The target is a sterol-binding-like protein from Conidiobolus coronatus, with the sequence: MTKSAQVFKQIDAAFKSFDAKEAEKLAKQAKAVFLFEIKDGSNVQHFTVDLKSGSPQVKEGKPAKADVTITTDDALFVQLFEGKANAQKAFMQGKIKVKGQMMLATKLDNLFKGVRAKANL

The starting binder is a helical miniprotein of 92 residues: SEDRKERIERLLEELDSQLAELYDALDELEEDDDDEIREKIARLFSAFQRTFREFIRVVEENNDDRDDRKFYSFLIDYYREQIREFLARLRR

Computed backbone of the complex, before any changes:
Amino acid sequence: MTKSAQVFKQIDAAFKSFDAKEAEKLAKQAKAVFLFEIKDGSNVQHFTVDLKSGSPQVKEGKPAKADVTITTDDALFVQLFEGKANAQKAFMQGKIKVKGQMMLATKLDNLFKGVRAKANL
Amino acid sequence: SEDRKERIERLLEELDSQLAELYDALDELEEDDDDEIREKIARLFSAFQRTFREFIRVVEENNDDRDDRKFYSFLIDYYREQIREFLARLRR
Repeated sequence: MTKSAQVFKQIDAAFKSFDAKEAEKLAKQAKAVFLFEIKDGSNVQHFTVDLKSGSPQVKEGKPAKADVTITTDDALFVQLFEGKANAQKAFMQGKIKVKGQMMLATKLDNLFKGVRAKANL
Repeated sequence: SEDRKERIERLLEELDSQLAELYDALDELEEDDDDEIREKIARLFSAFQRTFREFIRVVEENNDDRDDRKFYSFLIDYYREQIREFLARLRR
């Protein structure tokens, strides 16, 4: 189990703690399905963050359709979530690959900031 | 400004949508090389070029944030590369 898998469990727990207003605010930021491809050596784990249908949720695995796919290694994903790395700079450095709607990827830092605020209970 | 950032976001959404339409049309062309599909690609490509020129104009307006200017310059290069790859595939 990667460190990113533990982070996605924290994200899902934070999503489940959101009230209706918090969930609506988050969905309005992106209203999209994100696929995260987390590289760990030769292995790739897939996590879906669904902000489009119903309440925000995280699922392990690929969605039927992703609006944006973000590929990064395990360590960098954790740093991005913790706010210790910047997504825009990582894109510019080629450390993160983006497929699909680029505008959605630029919203990652704000999305993670909102989740971190809830998760730092 | 907030107006300017909102305009940039809308242009990025349009560019991504137009690229998706271009690649979908290219998939169609590879299935059935048809003059109507080639005309569709020409219209979509012209629309993309117009949107891309507007994006460049808006992000190059006098902007006081150096980090924004660097990121937008990167995005301009990114979309140029996407178009180069599209055109390379179209010529096959």

The site comprises target residues Q88, F91, M92, M102, M103, L104, T106 and K107 in helices, and K65, G100 and Q101 in loops. The binder initially meets it with E13 and D16 of helix 1 and F71, F74 and Y78 of helix 3. All structures and effects on binding described here are computed, and none has been measured at the bench. Each variant is compared with the running best, which at first is the starting design.

The first variant, F74Q, replaces a helix 3 phenylalanine that rests against target F91 and M92. It comes out behind in the prediction, with no reliable bound arrangement. A polar amide is probably a poor substitute for a ring between these nonpolar side chains.

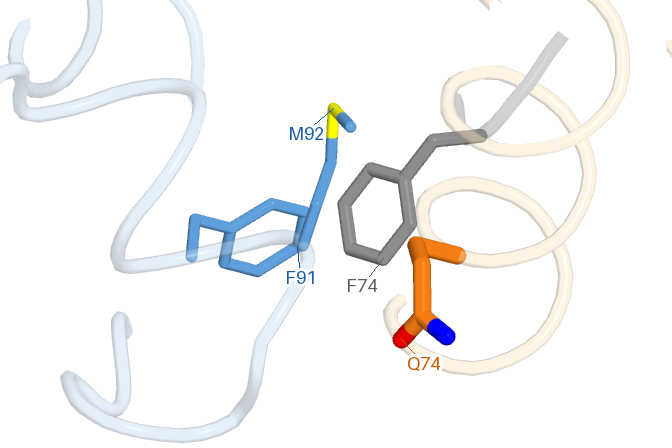
F74Q beside target F91 and M92, with the old side chain in gray, the new one in orange and target residues in blue. These views use one predicted model apiece and draw its polar contacts as dashes; the text goes by what most predictions agree on, which may be fewer bonds.

F71L alters the phenylalanine one turn away, which lies against target Q88, M92 and T106. The mutation is expected to hurt, and the binder can no longer be placed with confidence. Leucine is still hydrophobic, but may be too small to span these residues.

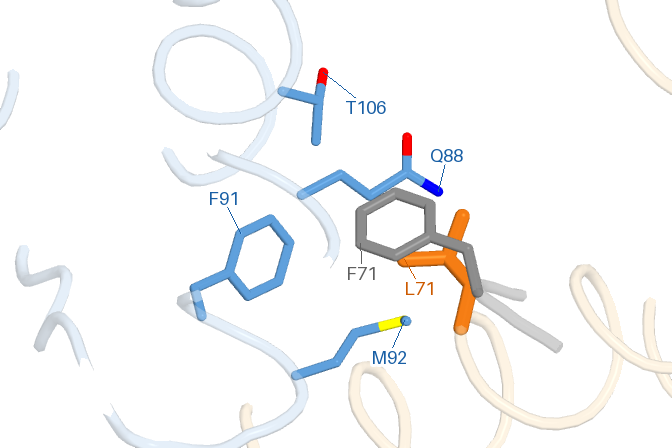
F71L with target Q88, F91, M92 and T106.

In helix 1, E9I changes a glutamate that only grazes target M103. The prediction puts this variant behind and leaves its docking uncertain. So marginal a contact does not explain the loss.

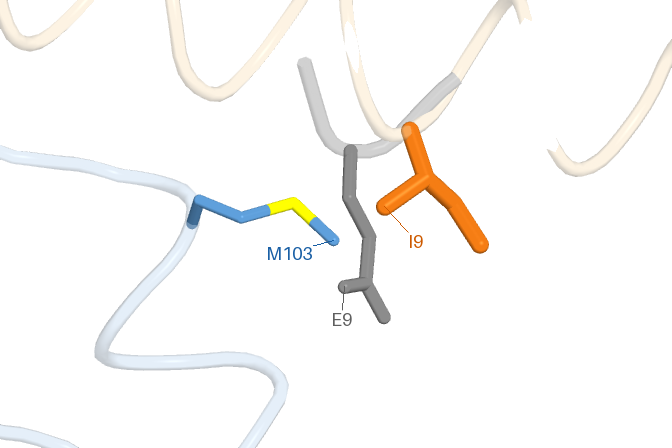
E9I near target M103.

F74M puts a flexible, nonpolar chain in place of the ring that meets target F91 and M92. This is expected to hurt, and no dependable complex emerges. Hydrophobicity alone seems insufficient here, and the flat, rigid shape of phenylalanine may matter.

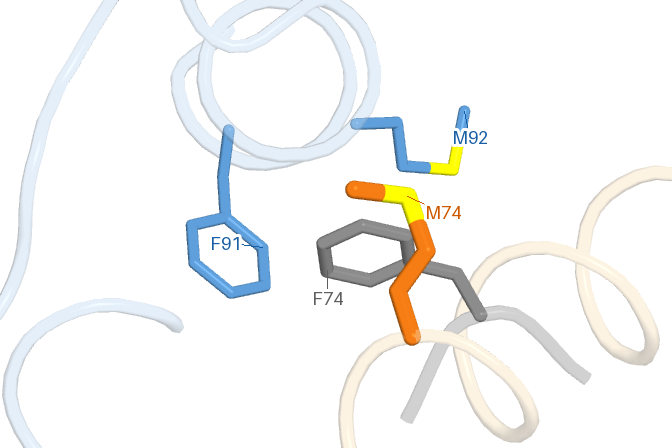
F74M facing target F91 and M92.

With F71N, the ring touching target Q88, M92 and T106 becomes a short amide. The variant falls behind in the prediction, its position on the target unresolved. Asparagine probably offers too little surface to cover the same patch.

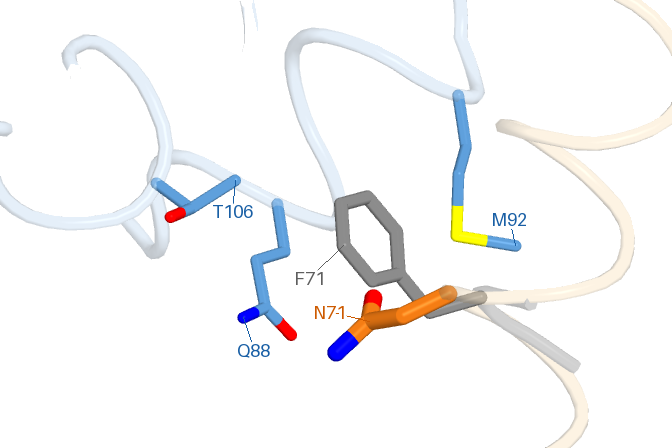
F71N, overlaid on the earlier design's pose, with target Q88, M92 and T106.

D16Q changes a helix 1 aspartate that contacts target Q101 and M102 and hydrogen bonds to the backbone of M102 and M103. It is expected to hurt binding, and the model settles on no clear placement. A short carboxylate is well suited to accepting hydrogen bonds from backbone NH groups, and the longer, neutral glutamine may be unable to reproduce them.

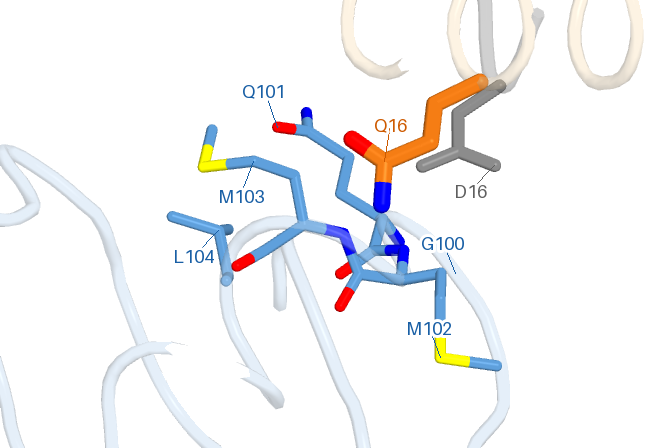
D16Q, overlaid on the earlier design's pose, with target G100 through L104.

F71P introduces proline where the phenylalanine meets target Q88, M92 and T106. It comes out behind in the prediction and yields no trustworthy interface. Besides removing the aromatic surface, proline lacks a backbone NH and may distort helix 3.

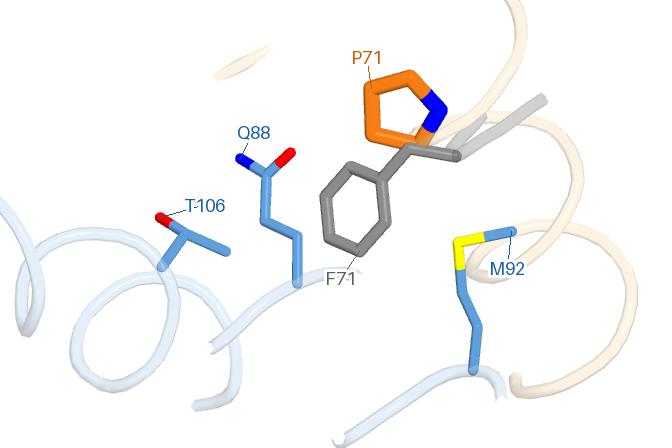
F71P, overlaid on the earlier design's pose, with target Q88, M92 and T106.

D16N keeps the length of the aspartate that bonds to the target backbone at M102 and M103, but removes its charge. The prediction places it behind, again without a convincing bound structure. Since both amides fare poorly, the carboxylate itself is probably what this stretch of backbone needs.

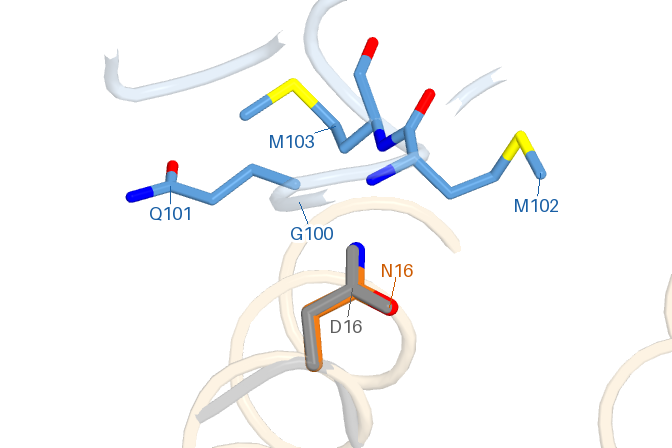
D16N, overlaid on the earlier design's pose, with target G100 through M103.

F74Y adds a hydroxyl to the ring lying against target F91 and M92. The addition is expected to hurt, and the docking becomes unreliable. The hydroxyl may be crowded or lack a partner. Together with the glutamine and methionine variants, this suggests a spot that suits a plain, nonpolar ring.

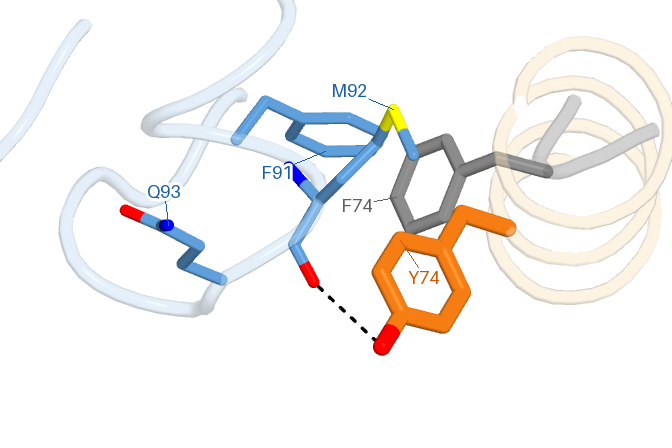
F74Y with target F91, M92 and Q93.

K70L replaces a helix 3 lysine that just brushes target M92. Predicted binding is essentially unchanged, so the starting design remains the running best. Leucine makes equally little contact, as might be expected at the rim of the site. Elsewhere, binder L12 now meets target M103 and binder Y78 meets target F91, without evident benefit.

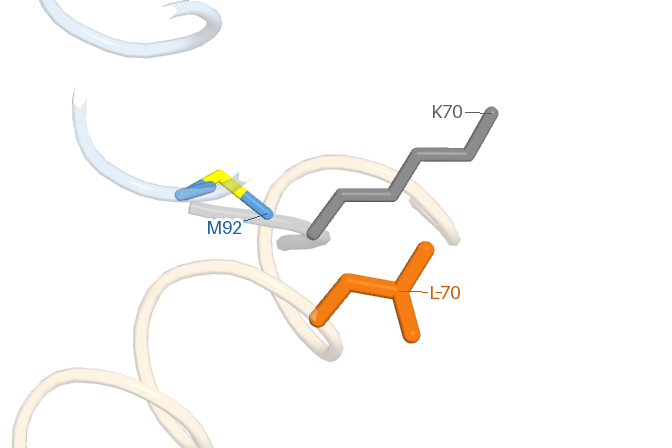
K70L near target M92.

Y79F removes the hydroxyl from a helix 3 tyrosine in faint contact with target M102. The variant comes out far ahead in the prediction and becomes the running best. F79 now sits against M102, plausibly because the ring can approach the methionine without burying a polar group. The contacts of binder L12 with target M103 and binder Y78 with target F91 also appear, but K70L produced them with no gain, so they are unlikely to account for the improvement alone.

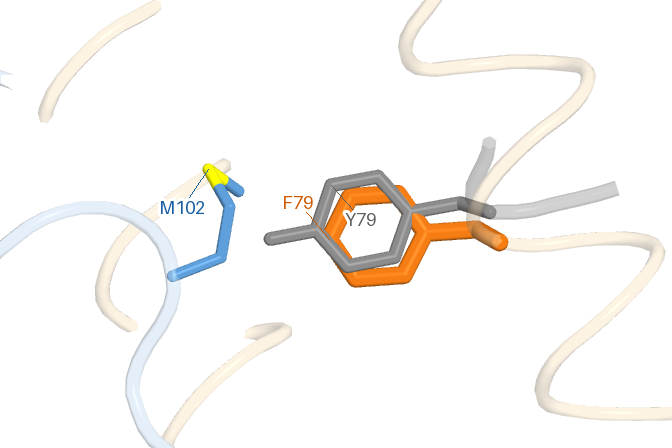
Y79F beside target M102.

F71L is now tested alongside Y79F, again shrinking the side chain that covers target Q88, M92 and T106. It is expected to hurt severely, and no credible docking remains. The improved packing at position 79 apparently cannot replace a large ring at 71.

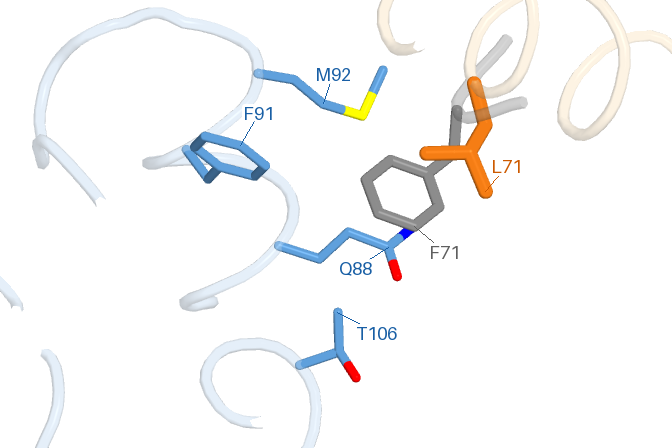
F71L in the Y79F design, with target Q88, F91, M92 and T106.

Y23D exchanges a helix 1 tyrosine that has no persistent contact with the target. The prediction is about level, and the mutation is not kept. The aspartate finds no lasting partner either, which probably explains why so large a chemical change matters so little.

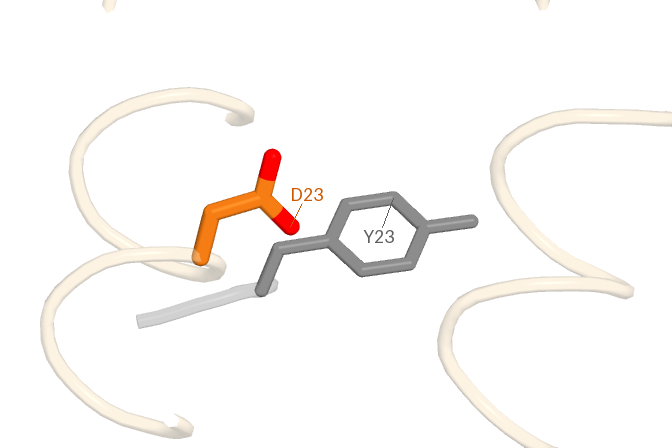
Y23D, with no target residue close enough to draw.

E9D shortens the glutamate at the fringe of target M103. It makes no appreciable difference to predicted binding and is set aside. Aspartate retains the same glancing contact. Given the isoleucine result, charge or polarity may matter more than length here, although the two were tested in different backgrounds.

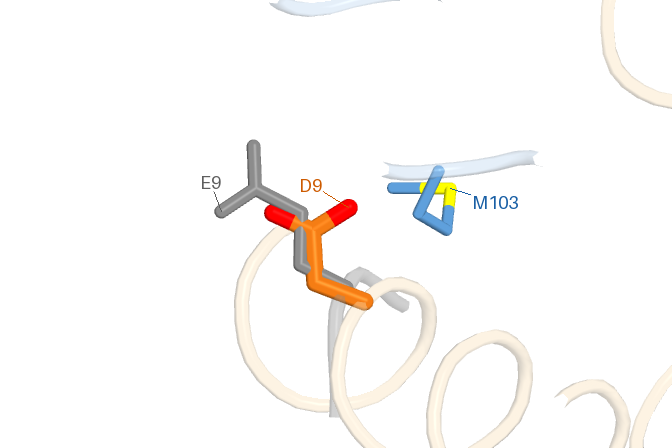
E9D near target M103.

F71W enlarges the ring that contacts target Q88, M92 and T106. This mutation is expected to help, and it joins Y79F in the running best. Tryptophan keeps those partners and also reaches target F91, while in helix 1 binder E13 gains a salt bridge to target K107. A need for broad aromatic surface would explain both this result and the losses with leucine, asparagine and proline.

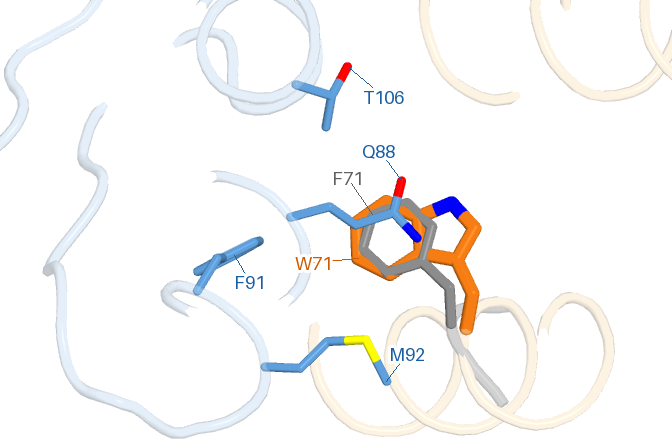
F71W with target Q88, F91, M92 and T106.

Further along helix 3, Q82Y replaces a glutamine that makes no consistent contact with the target. It comes out behind in the prediction and is dropped. The tyrosine does form a hydrogen bond to the backbone of target G100, so the contacts leave the loss unexplained. An added bond does not guarantee a better design.

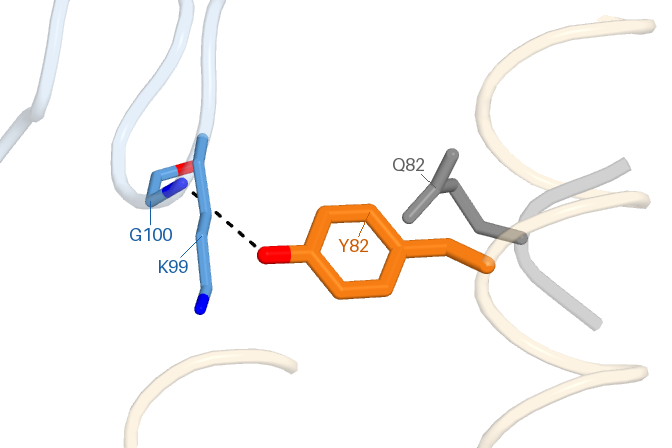
Q82Y beside target K99 and G100.

E60R reverses the charge of a helix 2 residue with no regular target partner. The variant roughly ties with the running best in the prediction and is not adopted. Arginine also fails to engage the target, consistent with a position outside the interface.

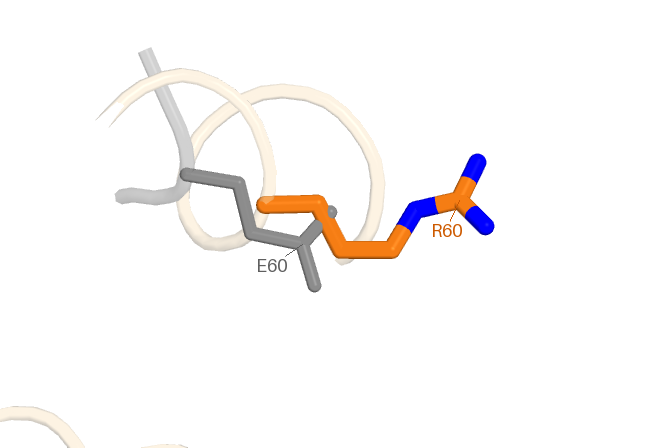
E60R, with no target residue within drawing range.

L75W places a bulky ring in helix 3 where leucine, in the running best, lies against target M102. It falls far behind in the prediction, and the bound arrangement becomes uncertain. Unlike position 71, this spot probably lacks room for tryptophan, which could push the two surfaces apart.

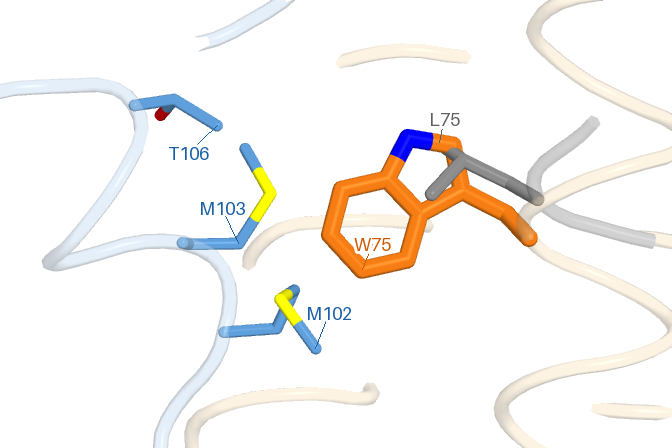
L75W with target M102, M103 and T106.

Y78K replaces the helix 3 tyrosine that rests on target F91 and M102. The variant comes out ahead in the prediction and becomes the running best. Lysine retains both partners, presumably through the hydrocarbon part of its side chain. Binder A20 gains contact with target Q101, while binder D16 and L75 no longer pack against M102. A slimmer side chain may let the helices settle differently, though the contacts do not establish why that is favorable.

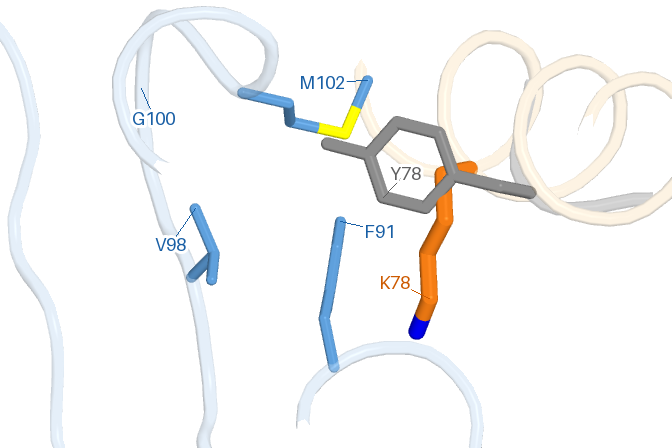
Y78K with target F91, V98, G100 and M102.

The best design overall is therefore F71W+Y78K+Y79F, which comes out far ahead of the start in the prediction and has a confidently modelled interface. Its sequence is: SEDRKERIERLLEELDSQLAELYDALDELEEDDDDEIREKIARLFSAFQRTFREFIRVVEENNDDRDDRKWYSFLIDKFREQIREFLARLRR

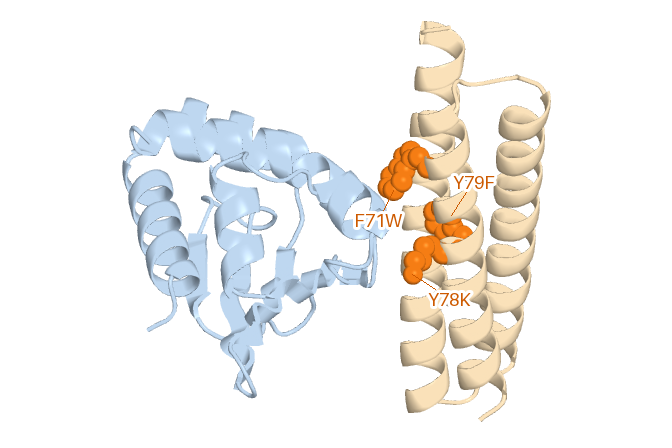
The final complex, with the target in pale blue, the binder in pale orange and the side chains that differ from the start as orange spheres.

Against this target, the predictions favor a binder that covers the nonpolar surface of F91, M92 and M102 with closely fitted side chains. On binder helix 3, they favor a large aromatic at 71, preferably tryptophan, spanning target Q88, F91, M92 and T106. Phenylalanine is preferred at 74, against F91 and M92, and at 79, against M102. Position 78 needs no ring, since lysine reaches F91 and M102 and is preferred to tyrosine.

On binder helix 1, the predictions favor aspartate at 16, hydrogen bonded to the target backbone at M102 and M103. Around it, binder L12 and A20 meet target M103 and Q101, and binder E13 and D24 form salt bridges with target K107 and K65, although none of these supporting residues was itself mutated. The substitutions tried at 23, 60 and 70 make little predicted difference. The predictions disfavor smaller side chains at 71, glutamine or methionine at 74, a neutral amide at 16, tryptophan at 75, isoleucine at 9 and tyrosine at 74, 79 or 82.